These notes follow an antibody Fv, a paired VH and VL, as it is modified against a class II aldolase/adducin family protein from Caldicellulosiruptor; the sequence shown may be one domain of it. Every structure and every statement about binding here is computed, and nothing has been measured.

Target: MQDIQTIKSQICRIGRIMYERGYISGPDGNISVRVDKDKIITTPSGVSKGFLHEDMLVLIDMEGKILEKTNYKPSSEIKMHLKVYQEREDIGACVHAHSPYATTFAVLRKPLDKPILAESVFIFGGYIPVAPFATPSTVEVPESIAPFIKDYDAVLLSNHGVLTYDKDLEMAFYKLEIVEFWAKILFMSNQIGTPQVLSPEEIQKVLDLRKDK

The starting VH and VL: VH: DVQLQESGPSLVKPSQTLSLTCSVTGDFPFIYNGSWIRKFPGNRLEYMGYVNFRGKAKYNPSLKSRISITRDTSKNQYYLDLNSVTTEDTATYYCANREEEYWGQGTLVTVSA VL: DIVLTQSPATLSVTPGNSVSLSCRASQSISRFLHWYQQKSHESPRLLIKYAPEMESGIPSRFSGSGSGTDFTLSINSVETEDFGMYFCQQGKSPLRTFGGGTKLEIK

The predicted pose of the binder on its target:
């Protein structure tokens, strides 16, 4: 479908957007895209995702082995992305960020579970779970998210950040944007009142618009 | 803050279908995974299965040929159907929500002639 | 199929004393072990998830530990309200399984 050059350009563009919106700071965050069923392009470790160039991106296999000569190492958190790809063949991209509002919920170890926005219900069904704390860059991280991958398209990572994934990069990033907006609005509304949730009937009407049943 | 209530028959004859309803009330809309668990005489718990927000269900393999779990989000309800029951299906049936964070009160169902 | 073995089956204790309840998994479940309390004529109540993580409102005398295959629920200074059944549950698989339970009773 998409060629490798198009995928690399999209990764760099999304990385820049994440940087500009403050979803990442320093070298944190990472993006990966499935090129075919056995190959992944990922962002490098140690580089700000706002300053990516295509030659910094790393091609790996499903075990994380580098497949082409490069001066860069794959993201130190790539094992988390690989676990998603191994568990879900329908996933073509993963995005991990430390966006402030979603990460606030991750620090509280509190799921996003108030159906206050129709778009959040449409996309996520109104619930995003929190995976238990795992030491970053260790095998604990893929283990911590494994129970959630099959039923959920986003996971908050305790005291760490957020992971979203979808069939392609634009949809995975769209999900990150929705999670962050949902968390932000929930935070803001709690400061001035009590957020009103959608009724069961309103939720069902939103869910009936989905085509993936 | 979330309350679940099982409803349905307390007595079912062998070979019939056991049908139970879980009604959810409280602050949370019914959007979480809904599950059914039963407790046998002798205090053994058995996880029967669950249905996710998309309506897709997964079942305990020992029950797979006999069980159906479905949901109706607009009524804030989900359902258990267990076909071809025997006296060994006599148990207290619980519905649970949000990965078993919230539980119903339980309903005893006796299967006897 | 993940089997959870709880021991002992019954544990008698005088209020004020401390106890430990064991749950062993047939294979590694990482930290995906949850503990439930069920008092007579009540529904199960989640106490602890992910091995050590206390649920809101659970008294600090409860604690959980373990990883992999061996897990422990500890109750420091048991109170009369603590008597009842305790079940472990594995959460590594979406299809959960429960242990056989430990009955905590007054000595």
């Amino acid at each position: 479908m998409q060629d490798i050059q198009t995928i690399k350009s999209q990764i760099c563009r999304i990385g820049r957007i994440m940087y500009e919106r403050g979803y990442i700071s320093g070298p944190d965050g990472n993006i990966s895209v499935r090129v075919d069923k056995d190959k992944i392009i990922t962002t490098p470790s140690g580089v700000s995702k706002g300053f990516l160039h295509e030659d910094m991106l790393v091609l790996i296999d499903m075990e994380g082995k580098i497949l082409e000569k490069t001066n860069y190492k794959p993201s130190s958190e790539i094992k988390m992305h690989l676990k998603v790809y191994q568990e879900r063949e329908d996933i073509g991209a993963c995005v991990h960020a430390h966006s402030p509002y979603a990460t606030t919920f991750a620090v509280l170890r509190k799921p996003l579970d108030k159906p206050i926005l129709a778009e959040s219900v449409f996309i996520f069904g109104g619930y995003i779970p929190v995976a238990p704390f795992a030491t970053p860059s260790t095998v604990e991280v893929p283990e911590s998210i494994a129970p959630f991958i099959k039923d959920y398209d986003a996971v908050l990572l305790s005291n760490h950040g957020v992971l979203t994934y979808d069939k392609d990069l634009e949809m995975a990033f769209y999900k990150l944007e929705i999670v962050e907006f949902w968390a932000k609005i929930l935070f803001m509304s709690n400061q001035i009142g009590t957020p009103q949730v959608l009724s069961p009937e309103e939720i069902q009407k939103v869910l009936d618009l989905r085509k993936d049943k | 803050d979330v309350q679940l209530q099982e409803s349905g028959p307390s007595l079912v004859k062998p070979s019939q279908t056991l049908s139970l309803t879980c009604s959810v009330t409280g602050d949370f809309p019914f959007i979480y995974n809904g599950s059914w668990i039963r407790k046998f005489p002798g205090n053994r718990l058995e996880y029967m299965g669950y249905v996710n927000f998309r309506g897709k269900a997964k079942y305990n393999p020992s029950l797979k040929s006999r069980i159906s779990i479905t949901r109706d989000t607009s009524k804030n309800q989900y359902y258990l159907d267990l076909n071809s029951v025997t006296t060994e299906d006599t148990a207290t049936y619980y519905c649970a929500n949000r990965e078993e964070e919230y539980w119903g009160q339980g309903t005893l169902v006796t299967v006897s002639a | 199929d993940i089997v959870l073995t709880q021991s002992p089956a019954t544990l008698s204790v005088t209020p004020g004393n401390s106890v430990s309840l064991s749950c062993r998994a047939s294979q590694s479940i990482s930290r995906f072990l949850h503990w439930y309390q069920q008092k007579s004529h009540e529904s199960p109540r989640l106490l602890i998830k992910y091995a050590p993580e206390m649920e809101s409102g659970i008294p600090s005398r409860f604690s959980g530990s373990g990883s992999g295959t061996d897990f422990t629920l500890s109750i420091n200074s048991v109170e009369t309200e603590d008597f009842g059944m305790y079940f472990c549950q594995q959460g590594k698989s979406p299809l959960r399984t429960f242990g056989g339970g430990t009955k905590l009773e007054i000595k």

Numbering is sequential along each chain as shown, so it won't match the usual antibody schemes.

The site mixes helices and loops. VH covers the target's D113, K114 and P115, the loop at G125, G126 and Y127, and the helical residues D151, P200, I203 and Q204. VL sits over the target's P132, E143, S144 and P147, with R109 at the edge. The surface therefore offers greasy patches, glycines and charges of both signs. Each variant below is built on the parent sequence, meaning the best design so far.

We begin with VH Y50M/VL S30A/VL F32E. Binding after these mutations is predicted to be much weaker. In the parent sequence, VH Y50 in CDR-H2 packs on D151 and hydrogen-bonds to it, while in CDR-L1 VL S30 hydrogen-bonds to E143 and VL F32 packs on P132, E143, S144 and P147. The new side chains have no dependable modelled position, so the contacts can't explain the loss. One inference is that a negative E32 suits a site containing E143 poorly.

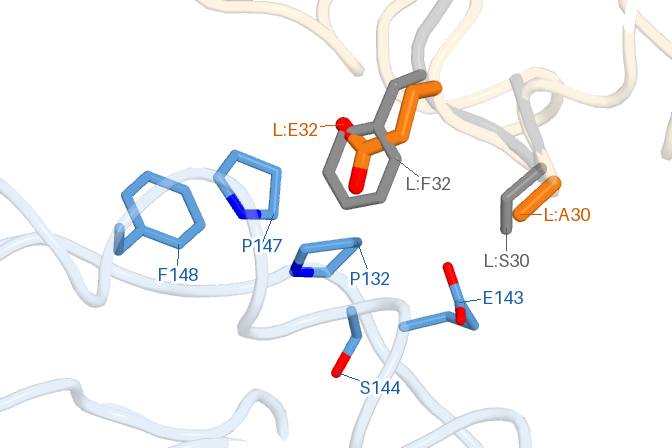
VL F32E and S30A, with the old side chains in gray, the new ones in orange and the target's P132, E143, S144, P147 and F148 in blue. Throughout, dashed lines are the polar contacts of just the one model drawn; the text counts only contacts that most of the models share.

Next comes VH P29N/VL S30G/VL R31K. In this variant, recognition of the target is predicted to be about equal to that of the parent sequence. VH P29, in CDR-H1, packs on P115 and I203; N29 instead packs on P200 and hydrogen-bonds to the backbone of L198. In CDR-L1, G30 loses the bond to E143, and K31 keeps R31's hydrogen bond to the backbone of F133 but not its packing on P132. Probably the new polar contact offsets some of what is lost.

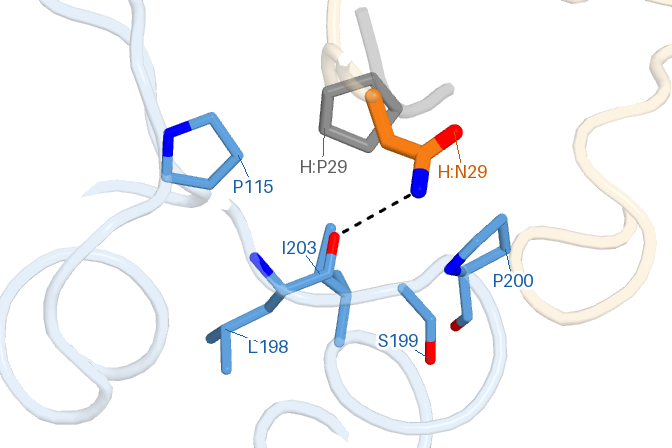
VH P29N, drawn with the target's P115, L198, S199, P200 and I203.

If VH F28Y/VH I31Q/VL F32Y is made, the binder is predicted to bind the target worse. In CDR-H1, Y28 still packs on K114, as F28 does, while Q31 stays against G125 and G126 but gives up I203. VL Y32 gains a hydrogen bond to the backbone of S144 and loses P147. A likely contributor is Q31, which puts a polar side chain where a greasy one sat, though the three mutations can't be separated.

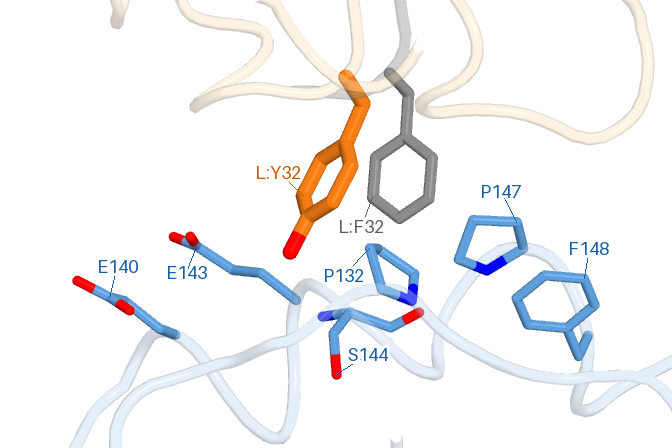
VL F32Y, drawn with the target's P132, E140, E143, S144, P147 and F148.

The same VL mutation returns in VH Y32R/VH K58P/VL F32Y. For this variant, we'd expect binding to be about on par with the parent sequence's. VH Y32, in CDR-H1, packs on D113 and Y127; R32 packs on G125, Y127 and Y152 and hydrogen-bonds to the backbone of F124. In CDR-H2, K58 has only a marginal contact with K150, and P58 has none. VL Y32 keeps all of F32's packing and adds hydrogen bonds to the backbone of E143 and S144. So Y32 isn't necessarily harmful; its hydroxyl seems to be accommodated here.

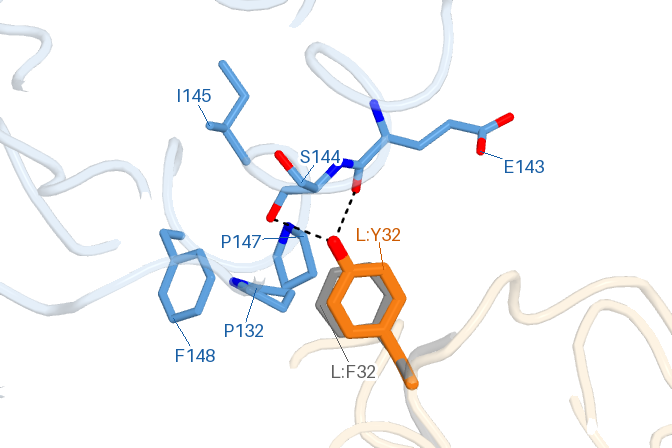
VL F32Y, drawn with the target's P132, E143, S144, I145, P147 and F148.

Now two VL mutations together, F32I/Y50A. Predicted binding with this pair worsens sharply. I32 packs only on S144, having lost P132, E143 and P147. In CDR-L2, Y50 packs on P132, and the small A50 still touches it. VL R31 also lets go of P132 and F133. The plain inference is that two smaller side chains leave this side of the interface thinly covered.

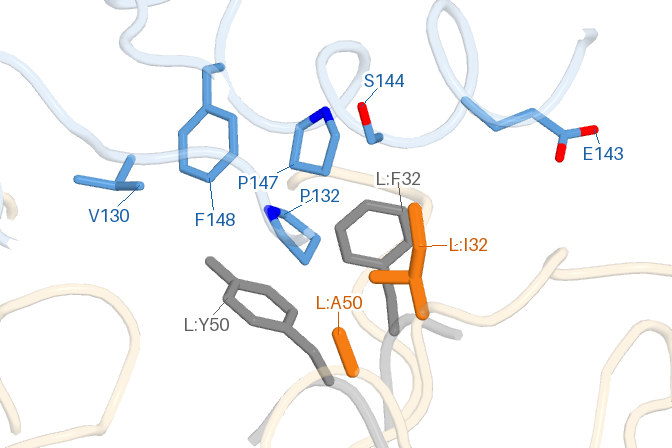
VL F32I and Y50A, drawn with the target's V130, P132, E143, S144, P147 and F148.

VL S30N/F32L/Y50M stays in the same area. Binding after it is predicted to be much weaker. N30 packs on E143 rather than hydrogen-bonding to it, L32 keeps P132 and P147 but loses E143 and S144, and M50 still packs on P132. Both L32 and M50 are greasy, so greasiness alone evidently isn't enough; the loss of aromatic rings may matter.

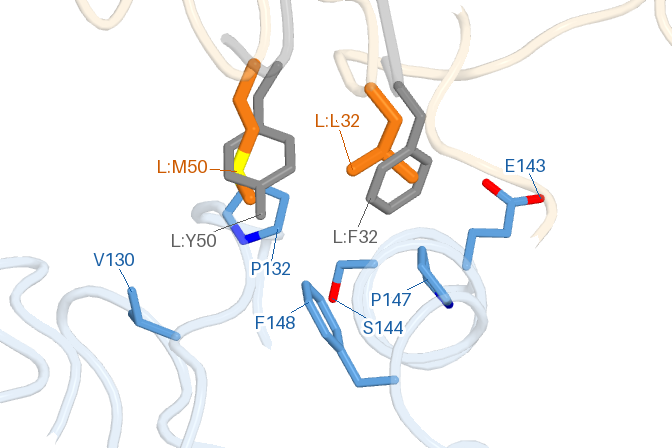
VL F32L and Y50M, drawn with the target's V130, P132, E143, S144, P147 and F148.

Consider VH N52Y/VL F32S. In this variant, recognition of the target is predicted to be about equal to that of the parent sequence. VL S32 has almost no contact left, just a marginal one with P147. In CDR-H2, however, N52 only hydrogen-bonds to D151, whereas Y52 packs on D151 and hydrogen-bonds to its backbone. The whole binder also shifts in the model, and VH R98 moves its salt bridge from D113 to D151. The larger Y52 may compensate for the small S32.

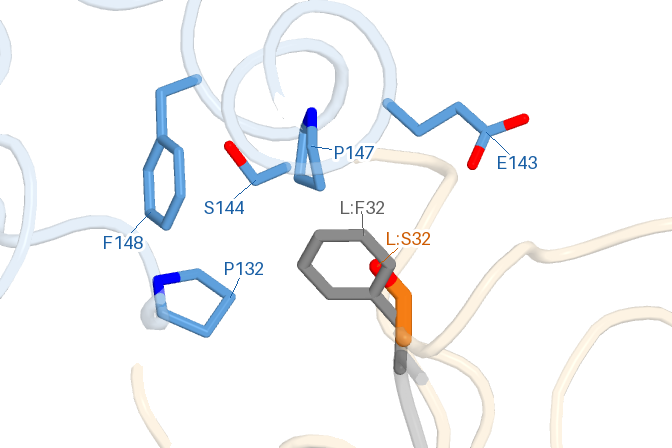
VL F32S, drawn with the target's P132, E143, S144, P147 and F148.

If VH Y32L/VL Y50L/VL E53W is made, the binder is predicted to bind the target about equally well. VH L32 gives up D113 and Y127 for G125. In CDR-L2, L50 keeps Y50's packing on P132, while E53 trades its salt bridge with R109 for W53's packing on R109 and P132. The broad aromatic W53 plausibly makes up for the lost charge pair.

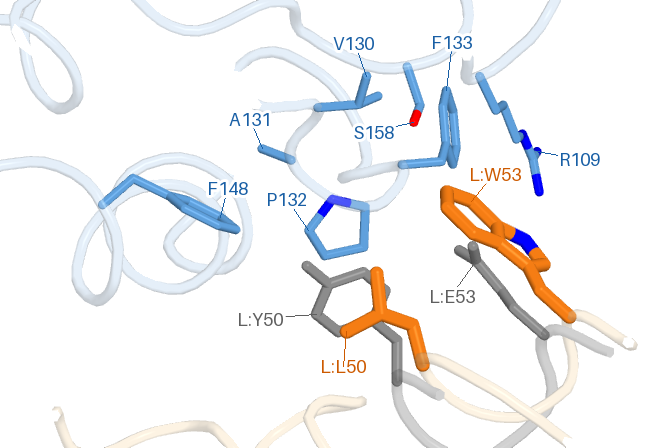
VL E53W and Y50L, drawn with the target's R109, V130, A131, P132, F133, F148 and S158.

VL F32T/Y50T puts a small, partly polar residue at both positions. For this variant, we'd expect binding to be far weaker than the parent sequence's. T32 has only a marginal contact with E143, T50 still packs on P132, and VL R31 loses P132. As with F32I/Y50A, the likely problem is lost bulk at two neighboring places.

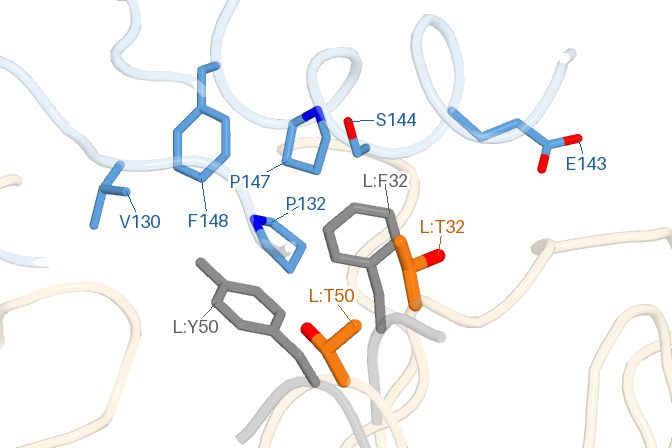
VL F32T and Y50T, drawn with the target's V130, P132, E143, S144, P147 and F148.

The opposite change in size appears in VH F53M/VL S30A/VL F32W. Predicted binding with this variant worsens sharply. W32 keeps every contact of F32 and adds a hydrogen bond to the backbone of E143. A30 loses its hydrogen bond to E143. In CDR-H2, F53 packs on F124 and G125, and M53 exchanges F124 for L207. These contacts don't account for so large a drop.

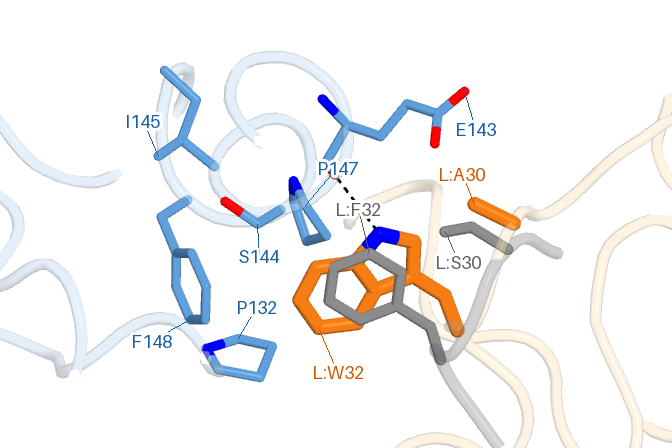
VL F32W and S30A, drawn with the target's P132, E143, S144, I145, P147 and F148.

VH R54K/VL F32M is next. Binding after it is predicted to be stronger. In CDR-H2, K54 preserves R54's salt bridge with D153 and also its unfavorable closeness to the positive R210. VL M32 packs on P132, S144 and P147, dropping only E143. M32 is long and flexible, which may let it fill the space F32 occupied. Both mutations are carried forward, and neither can be credited alone.

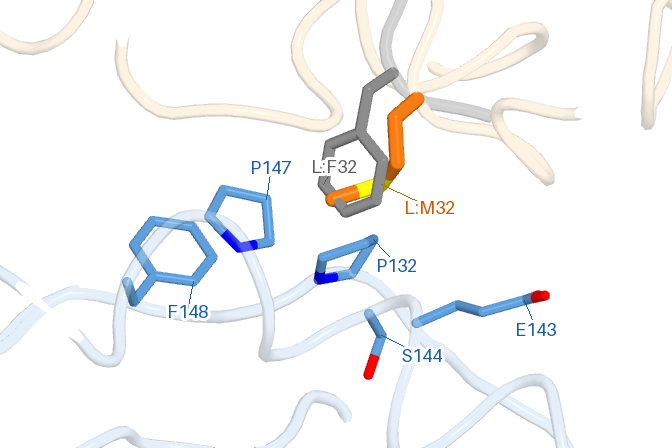
VL F32M, drawn with the target's P132, E143, S144, P147 and F148.

On this new parent sequence we try VH I31L/VL R96Y. In this variant, recognition of the target is predicted to be about equal to that of the parent sequence. I31 now packs on G125, G126, Y127 and I203; L31 swaps Y127 for P115. In CDR-L3, R96 and Y96 alike make only marginal contact with P147. One greasy side chain replaces another of the same size, so little change is reasonable.

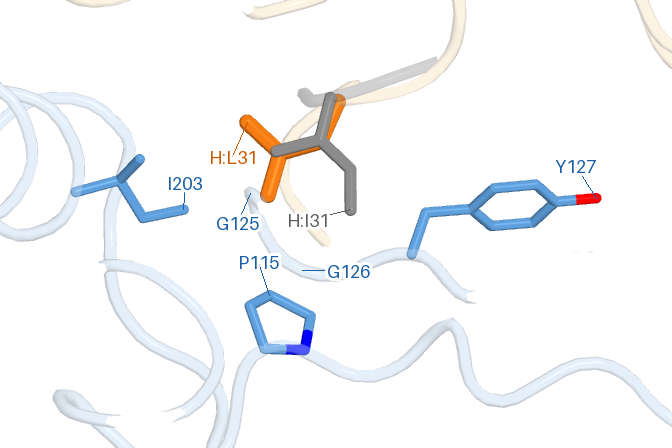
VH I31L, drawn with the target's P115, G125, G126, Y127 and I203.

If VL Y50P/P94E is made, the binder is predicted to bind the target far worse. P50 still packs on P132, though VL R31 no longer does. In CDR-L3, P94 is marginal, while E94 packs on P147 and K150 but places its negative charge near D151. That repulsion may contribute, as may the loss of the tyrosine at 50.

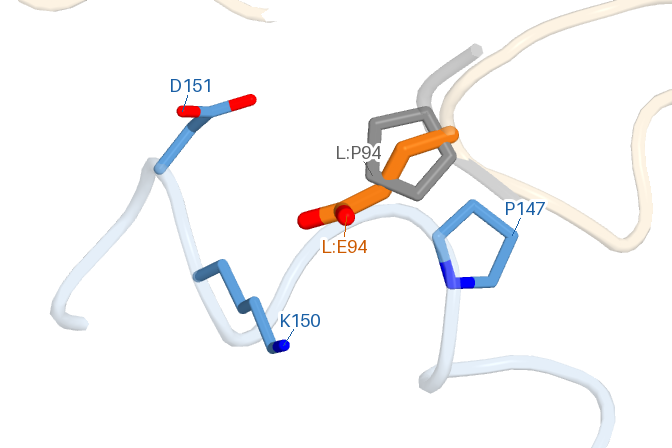
VL P94E, drawn with the target's P147, K150 and D151.

Then VH F28V/VL Y50G. For this variant, we'd expect binding to be far weaker than the parent sequence's. F28 packs on K114 and V197, and V28 holds no steady contact. VL G50, with no side chain, loses P132, and VL R31 loses it too. Contact disappears on both chains, probably because both replacements are too small to reach.

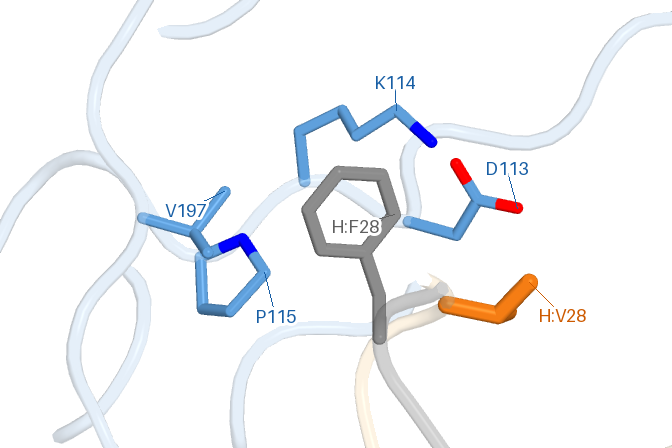
VH F28V, drawn with the target's D113, K114, P115 and V197.

VH F28N/VH R98K/VL S30P revisits position 28. Predicted binding with this variant holds at about the same level. N28 leaves K114 and V197, packs on P115 and hydrogen-bonds to the backbone of D113. In CDR-H3, K98 keeps R98's salt bridge with D113, and VL P30 packs on E143 just as S30 does. The polar N28 probably suits this charged, exposed edge well enough to replace the ring.

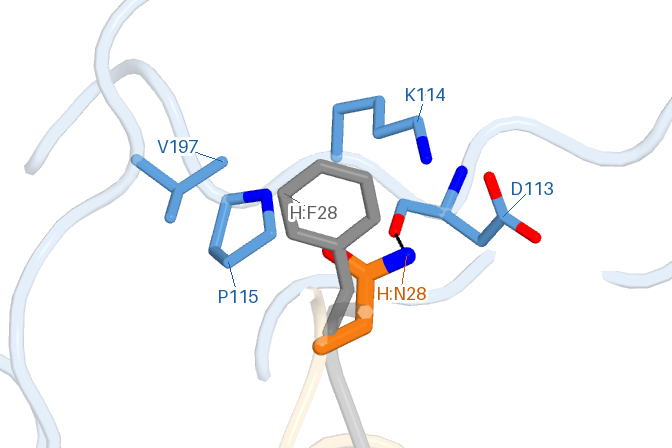
VH F28N, drawn with the target's D113, K114, P115 and V197.

VH F28S/I31V/E99L changes three VH positions. Binding after it is predicted to be stronger. S28 hydrogen-bonds to K114 instead of packing on it. V31 packs on P115 and G126, a smaller footprint than I31's. In CDR-H3, E99 loses its hydrogen bond to Y152, and L99 has only marginal contact with Y127. The framework residue T73 gains packing on I203. Fewer contacts but a better prediction means the list explains only part of this; the small polar S28 may suit K114. All three mutations are carried forward together.

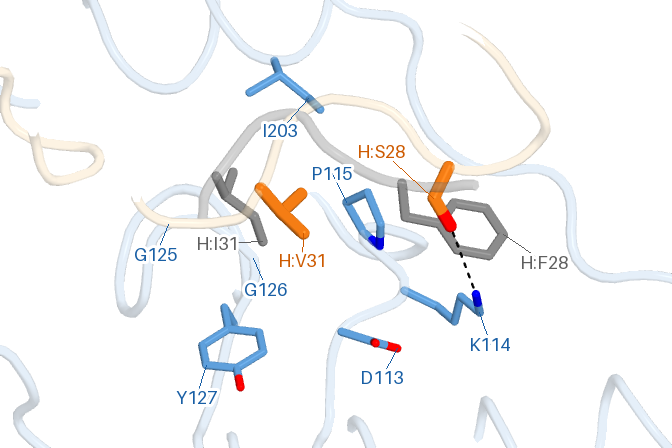
VH I31V and F28S, drawn with the target's D113, K114, P115, G125, G126, Y127 and I203.

From that parent sequence comes VH V31F/VL Y50R. In this variant, recognition of the target is predicted to be far poorer than in the parent sequence. F31 packs on I203 but loses P115 and G126, and VH P29 and T73 both let go of I203. VL R50 still packs on P132. F31 may be too bulky here, and R50 brings a positive charge to the side of the site that holds R109; the pair can't be separated.

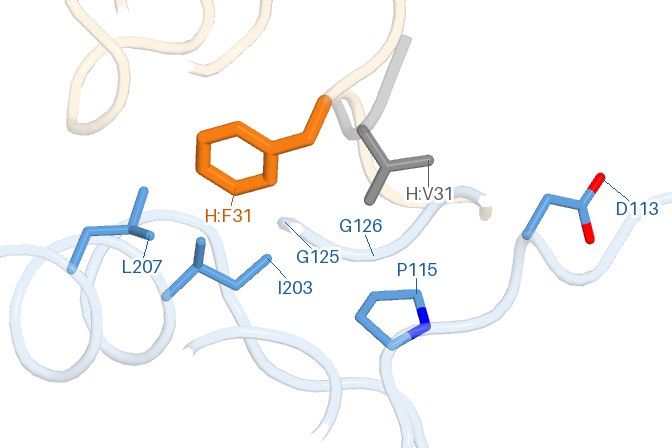
VH V31F, drawn with the target's D113, P115, G125, G126, I203 and L207.

The overall best is therefore the parent sequence just used, which carries VH F28S/I31V/R54K/E99L and VL F32M relative to the start, and is predicted to bind better than it.

The best design, VH and VL: VH: DVQLQESGPSLVKPSQTLSLTCSVTGDSPFVYNGSWIRKFPGNRLEYMGYVNFKGKAKYNPSLKSRISITRDTSKNQYYLDLNSVTTEDTATYYCANRLEEYWGQGTLVTVSA VL: DIVLTQSPATLSVTPGNSVSLSCRASQSISRMLHWYQQKSHESPRLLIKYAPEMESGIPSRFSGSGSGTDFTLSINSVETEDFGMYFCQQGKSPLRTFGGGTKLEIK

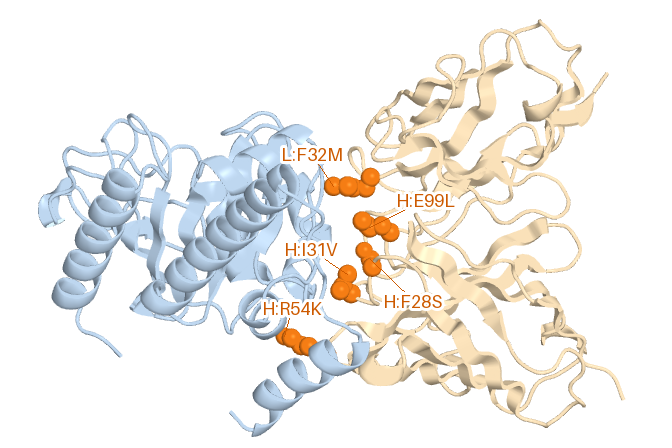
The whole final complex, with the target in pale blue, the binder in pale orange and the side chains that differ from the start as orange spheres.

What do the predictions favor in a binder for this target? On VL, keep Y50 over P132. Replacing it with A, M, T, P, G or R always accompanies a large loss, even where contact with P132 survives; only L holds, alongside E53W. Other mutations were present each time, so the case is strong but not clean. At VL 32, M is in the best design and Y can be tolerated, while E, I, L, T and W all appear in much weaker variants. S holds once, beside VH N52Y. VL S30 is more forgiving, since G and P both hold.

On VH, position 31 favors a modest greasy side chain, V, I or L, against P115 and the glycines; Q and F both sit in weaker variants. Position 28 accepts small polar residues, S or N, near K114 and D113. A positive charge at 98 pairs with D113, and K serves as well as R. VH Y50 on D151 and F53 on F124 and G125 are best left alone, because the one variant that changes each is much weaker, though neither was tested by itself. Finally, avoid bringing new negative charge near E143 or D151, and avoid shrinking VL 32 and VL 50 together.